Engineer: The target is a transcription regulator AsnC/Lrp ligand binding domain-containing protein from Methanotrichaceae.

Target sequence: MTDGIIMVKTVPGHERRVHRILKGIGGIRKMYILFGDFDLFLEVQVGGLLMLNGLVETIRRTEGVITTRTILAQSFEELGPLGTEAC

Starting minibinder: SARRLTIFLKDPKKDIVFELPVILKDEKSYERIKRFLKSIVKGEFLFRVVEGRKAKDFKTLKEALEYLKSLI

Structure prediction before any mutation:
Amino acid sequence: MTDGIIMVKTVPGHERRVHRILKGIGGIRKMYILFGDFDLFLEVQVGGLLMLNGLVETIRRTEGVITTRTILAQSFEELGPLGTEAC
Amino acid sequence: SARRLTIFLKDPKKDIVFELPVILKDEKSYERIKRFLKSIVKGEFLFRVVEGRKAKDFKTLKEALEYLKSLI
């Protein structure tokens, strides 16, 4: 599994619309509202970097999304030999 | 002794860049970064290691890791 954080910049006033659309997309585990240069903070988990490319492309194509920034991360579940392997 | 770096990973076929901000200070931090990158990098990726205004590009994970090790 590949974990990541995607920060999303939306068109002003489109935050709720973008949130509604992104709720329906697989691979997004949690979404948060931000109050800085980015508007949404997404916790994501997918099967690999190629699937992460696909997820980012899907988000970028969503109406009201201006840009994204993707930071790679590692969940605590992936640290140990008994960690849960999802996907 | 502690170095603040950002490692950028790019699939050469895509217009998307992944960021991995790290602090590199010792063998332990290097081994943690190495283990993580080896666990997630499958196939061919391009790497850029940035420290302040300095940037170095690598065509393989092996070369990028050798560079990182040379900094500790």

Analyst: All structures and binding outcomes here are computed predictions, not measurements.

Engineer: With the starting binder as the template, what does I40Y in its first helix do?

Analyst: It is computed to be unfavorable. I40 only grazes the target's T2, L49 and L72, and with tyrosine the binder cannot be placed reliably. A rigid aromatic ring may fit poorly here. The template stays, as it does unless an edit improves on it.

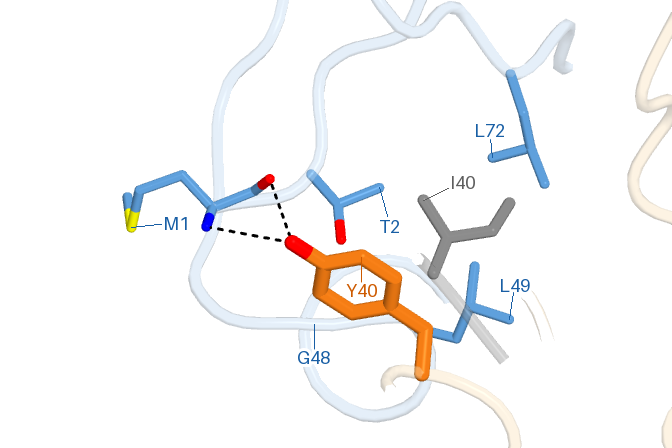
I40Y near target T2, L49 and L72, with the old side chain gray, the new one orange and target residues blue. Each close-up shows one of several predicted models, with close polar atoms joined by dashes; a bond that most other predictions lack is treated as absent in the text.

Engineer: What about F45I, in a binder loop?

Analyst: That gives a far poorer predicted binder. F45 rests against target L49, whereas the isoleucine variant has no dependable binding geometry. Simply keeping the position hydrophobic is apparently not enough.

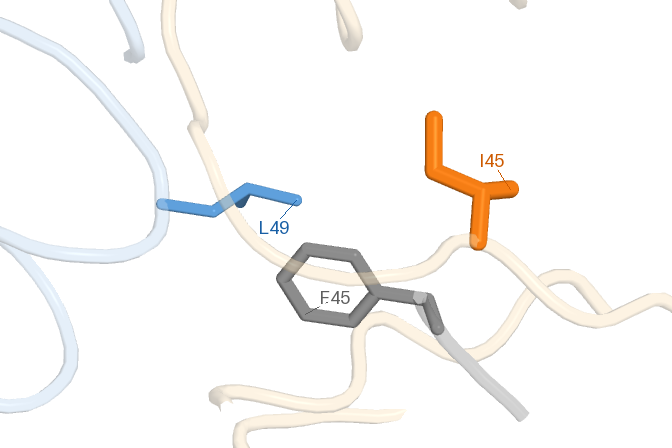
F45I beside target L49, with the variant overlaid on the template's pose.

Engineer: And F45S at the same position?

Analyst: Predicted binding is about unchanged, so the template keeps F45. Serine makes no lasting contact with the target, which suggests that the ring's contact with L49 is dispensable. Isoleucine's problem may instead be its branching next to the backbone, which could strain this loop.

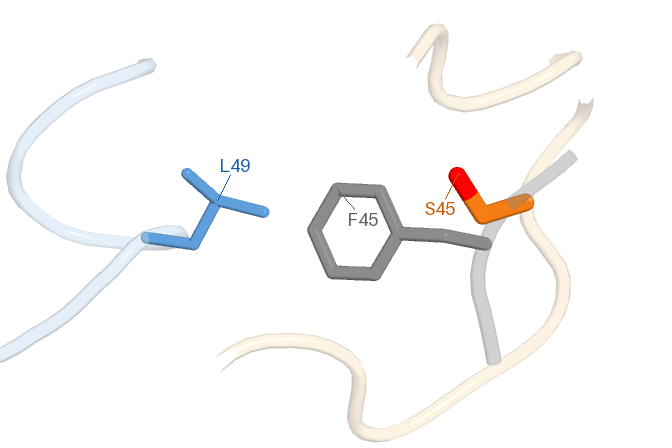
F45S beside target L49.

Engineer: How does F36L fare, in the binder's first helix?

Analyst: It is predicted to destabilize the complex. F36 lies against target L72, A73 and Q74, and with leucine the binder's placement becomes uncertain. Leucine is also nonpolar, but may cover this stretch less well than a broad, flat ring.

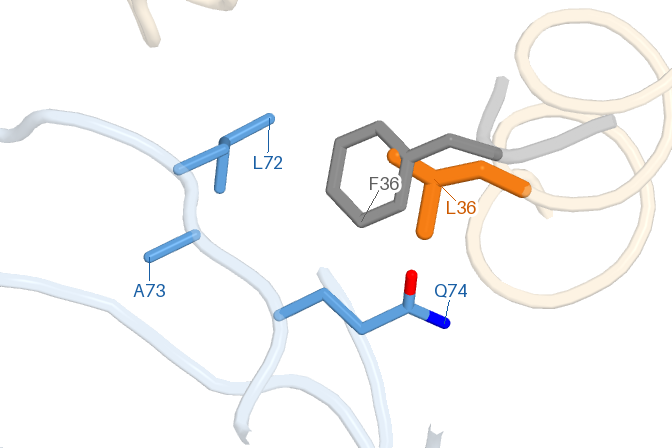
F36L with target L72, A73 and Q74.

Engineer: The next step is E19I, in the binder's second strand.

Analyst: That is computed to be strongly unfavorable. E19 forms a salt bridge with target R69 and touches I71, while its backbone hydrogen-bonds to the backbones of T70 and L72. The variant has no trustworthy pose. Isoleucine generally suits strands, but it cannot pair with arginine's charge, which may be the cost.

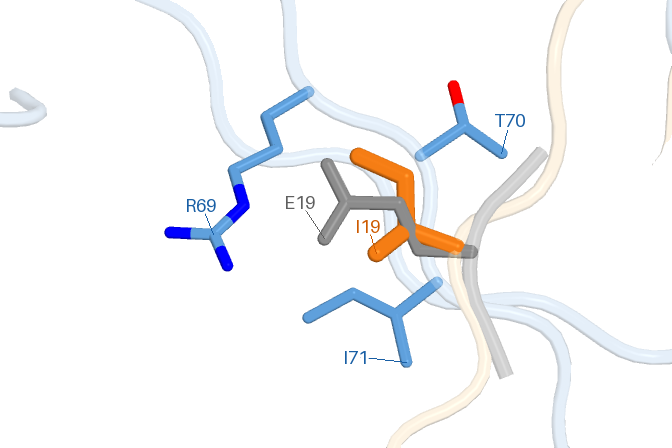
E19I superimposed on the template's pose, with target R69, T70 and I71.

Engineer: What happens with P21I, further along that strand?

Analyst: The result is a much poorer predicted binder. P21 sits against target I71, and no clear arrangement emerges with isoleucine. Proline's compact ring or its restraint on the backbone may matter, though the contacts cannot distinguish these.

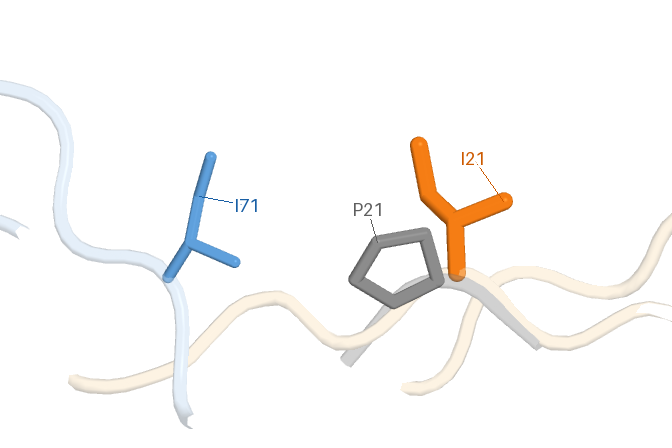
P21I overlaid on the template's pose, next to target I71.

Engineer: Back at binder position 19, what does E19Q do?

Analyst: It is predicted to destabilize the complex greatly, leaving the binding geometry unresolved. Glutamine keeps roughly glutamate's size and shape but lacks the charge for the salt bridge to target R69. Together with E19I, this points to the negative charge as the important feature.

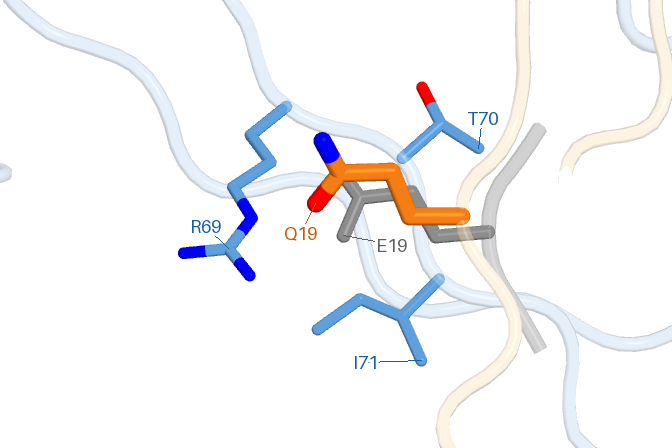
E19Q laid over the template's pose, with target R69, T70 and I71.

Engineer: And I16T, in the loop before that strand?

Analyst: This edit is computed to be unfavorable. Binder I16 leans on N53, V56 and E57 of a target helix, while the threonine variant cannot be positioned with confidence. Threonine is similarly branched but smaller and more polar, so it probably covers V56 less well.

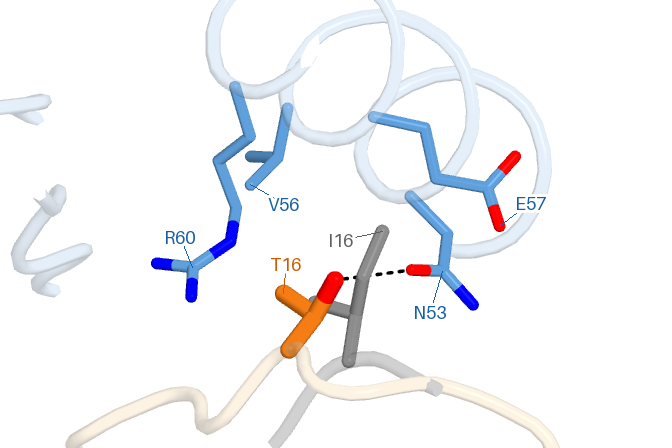
I16T with target N53, V56, E57 and R60.

Engineer: What comes of F18V, in the binder's second strand?

Analyst: It makes a poorer predicted binder. F18 reaches both the target's helix, at L49, L52 and N53, and its strand, at T70 and L72. The variant's contacts are uncertain, but valine is probably too short to fill the largely nonpolar space between them.

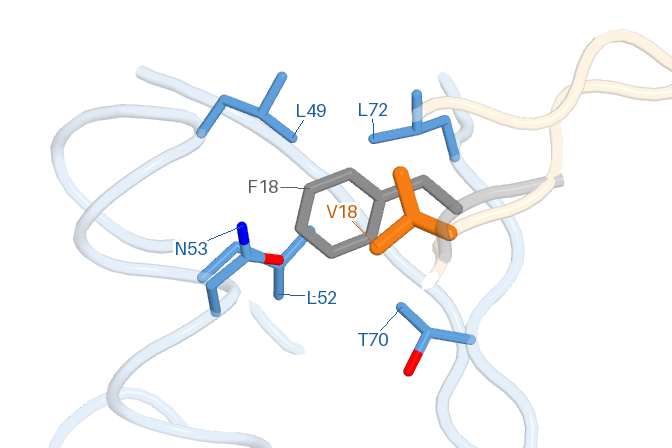
F18V among target L49, L52, N53, T70 and L72.

Engineer: How does F36I compare with the template?

Analyst: It is predicted to destabilize the complex. No reliable pose replaces the one in which the ring meets target L72, A73 and Q74. Since leucine also falls short, hydrophobicity alone seems insufficient at this helix position.

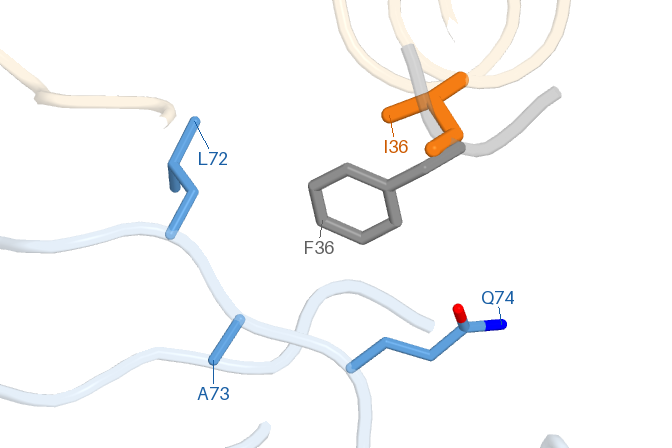
F36I with target L72, A73 and Q74.

Engineer: What about I40F, a turn along the same helix?

Analyst: That is computed to be highly unfavorable. Isoleucine's light contact with target T2, L49 and L72 gives way to an ill-defined complex. Phenylalanine lacks tyrosine's hydroxyl, so the ring they share is the likely difficulty.

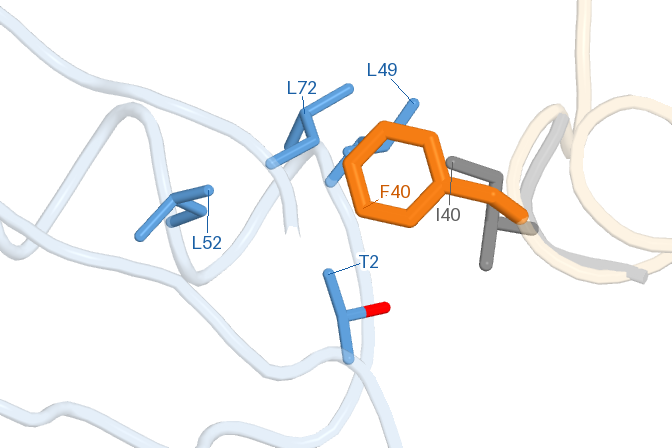
I40F superimposed on the template's pose, near target T2, L49, L52 and L72.

Engineer: And I40R?

Analyst: It is computed to be roughly neutral, so I40 stays. Arginine lies along target L49 and forms a salt bridge with E78. A long, flexible side chain evidently fits, but the cost of ordering it and stripping away its water may cancel the gain from charge pairing.

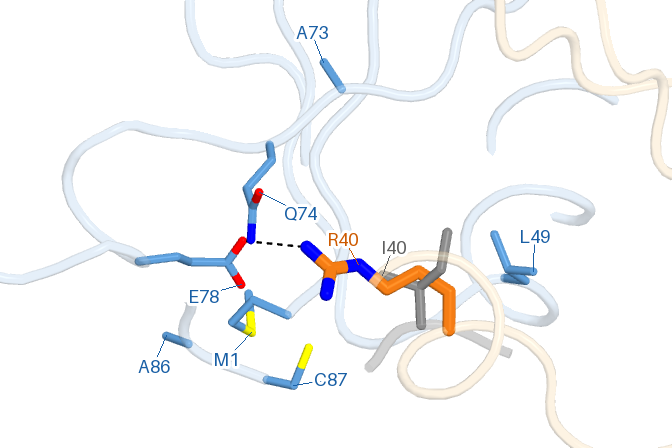
I40R with nearby target residues, including L49 and E78.

Engineer: The next step is V41G, in the loop after that helix.

Analyst: The variant is a poorer predicted binder. V41 only brushes target L49, and with glycine the binder has no well-defined position. So faint a contact explains little, though glycine might loosen the binder's own loop.

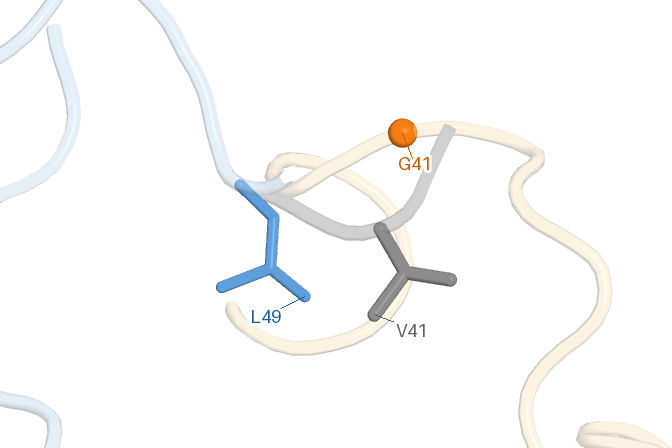
V41G beside target L49.

Engineer: What does F36S do in the binder's first helix?

Analyst: It is computed to be unfavorable, and the pose is again uncertain. Small, polar serine offers little surface to replace the ring against target L72, A73 and Q74. With leucine and isoleucine also poorer, this position appears to prefer an aromatic face.

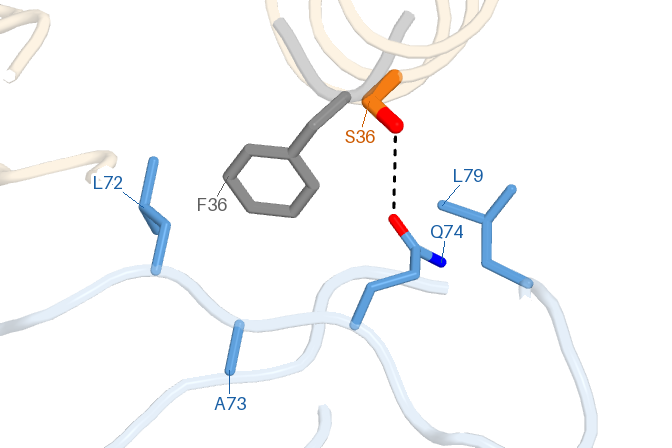
F36S with target L72, A73, Q74 and L79.

Engineer: How about K14S, in the loop between the binder's first two strands?

Analyst: It is predicted to stabilize the complex, and this variant becomes the template. K14 contacts target N53 and forms a salt bridge with E57, whereas serine only skims both. The contacts do not explain the gain, although a small residue may suit the loop's shape.

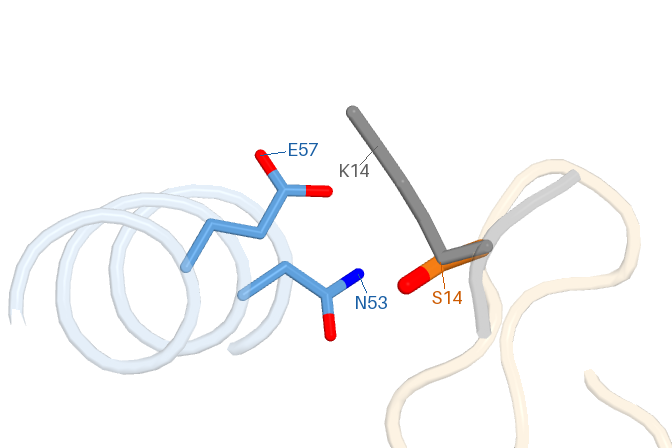
K14S with target N53 and E57.

Engineer: With S14 in place, what does I40Q do?

Analyst: It yields a better predicted binder and is carried forward. In this template I40 rests on target L49, while glutamine hydrogen-bonds to target T2 instead. A flexible amide plausibly suits that polar neighbor. Elsewhere, binder D11 gains contact with target L50, and binder I16 trades target N53 for R60, so the benefit may not be purely local.

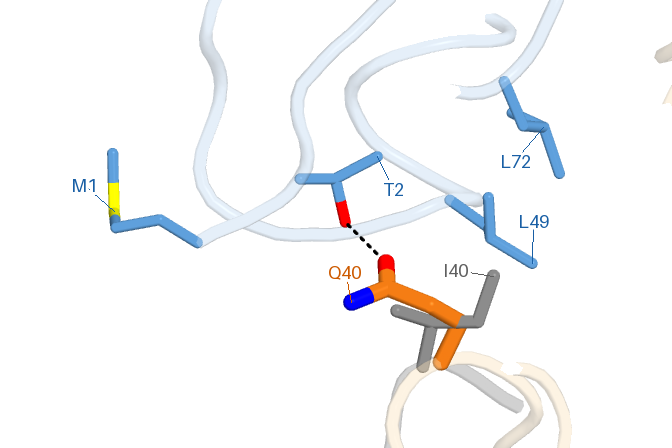
I40Q with target M1, T2, L49 and L72.

Engineer: From that template, what about Q40Y?

Analyst: It is predicted to destabilize the complex severely, so Q40 stays. Tyrosine touches target T2 but loses the hydrogen bond. The shifts at binder D11 and I16 reverse, while binder L20 gains contact with target L72. This fits the earlier signs that position 40 accommodates flexible chains better than rings.

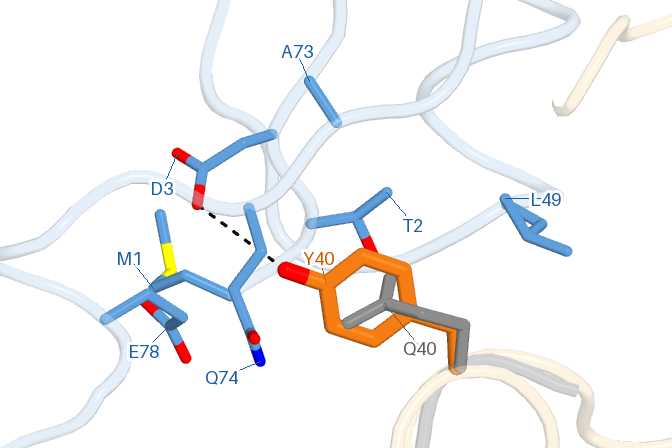
Q40Y with surrounding target residues, including T2, L49 and Q74.

Engineer: What is the outcome of D11F, in the loop after the binder's first strand?

Analyst: It is computed to be strongly favorable and joins the template. Aspartate contacts only target L50, but phenylalanine spreads over L49, L50 and N53. Covering two leucines with a nonpolar ring is probably much better than holding a charge beside one. Binder S14 also gains a hydrogen bond to target N53, and binder Q40 settles against target L49.

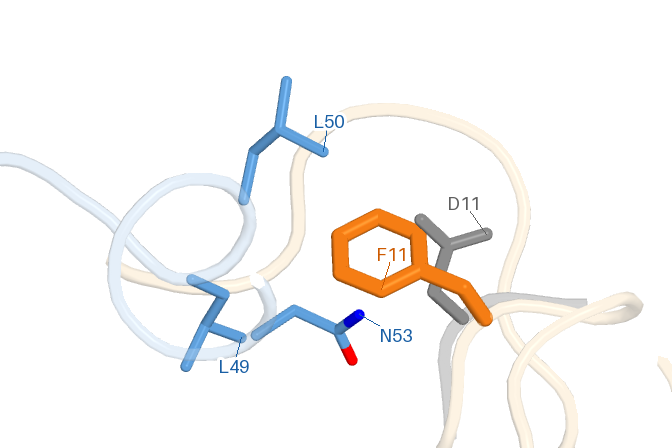
D11F with target L49, L50 and N53.

Engineer: And I16L, in the same loop?

Analyst: That is a poorer predicted binder, so I16 is retained. Both side chains meet target N53, V56, E57 and R60, although with leucine the binder's Q40 loses contact with target L49. The local contacts do not explain the drop, but different branching may shift how the binder sits.

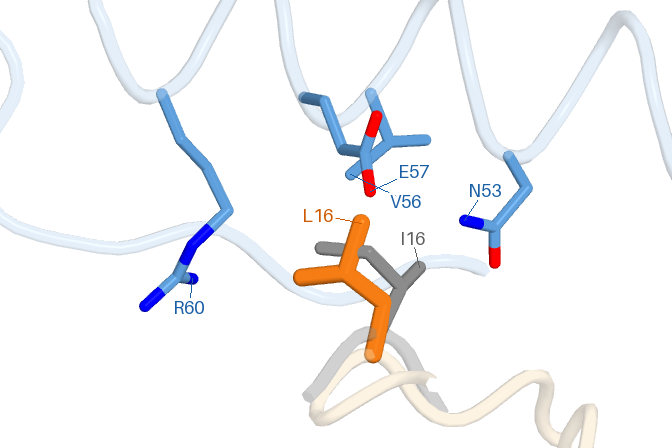
I16L with target N53, V56, E57 and R60.

Engineer: Which design is best overall?

Analyst: The one carrying D11F, K14S and I40Q. It is a far better predicted binder than the start, with a confidently modelled interface.

Its sequence is: SARRLTIFLKFPKSDIVFELPVILKDEKSYERIKRFLKSQVKGEFLFRVVEGRKAKDFKTLKEALEYLKSLI

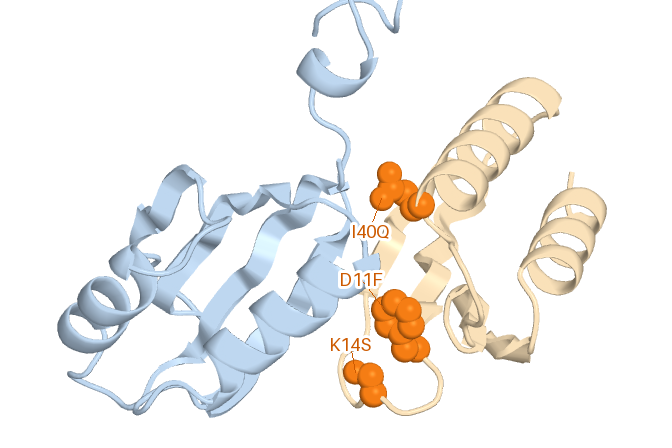
The whole final complex, with the target pale blue, the binder pale orange and side chains that differ from the start as orange spheres.

Engineer: What does this target want from a binder?

Analyst: The predictions favor a binder strand that pairs with the target's backbone at T70 and L72, with a negative charge at binder position 19 facing target R69 and proline at 21 against target I71. Around it they favor three phenylalanines: binder F11 over target L49 and L50, F18 between the target's helix and strand, and F36 against target L72, A73 and Q74. Isoleucine is preferred at binder position 16, beside target V56. Polar side chains suit two other binder sites, with a small serine at 14 near target N53 and a flexible glutamine at 40 reaching target T2.

In the binder, the predictions argue against removing the charge at 19, shrinking the side chains at 18 or 36, or putting an aromatic ring at 40. They also disfavor threonine or leucine at 16, glycine at 41, and isoleucine at 21 or 45, even though position 45 tolerates serine.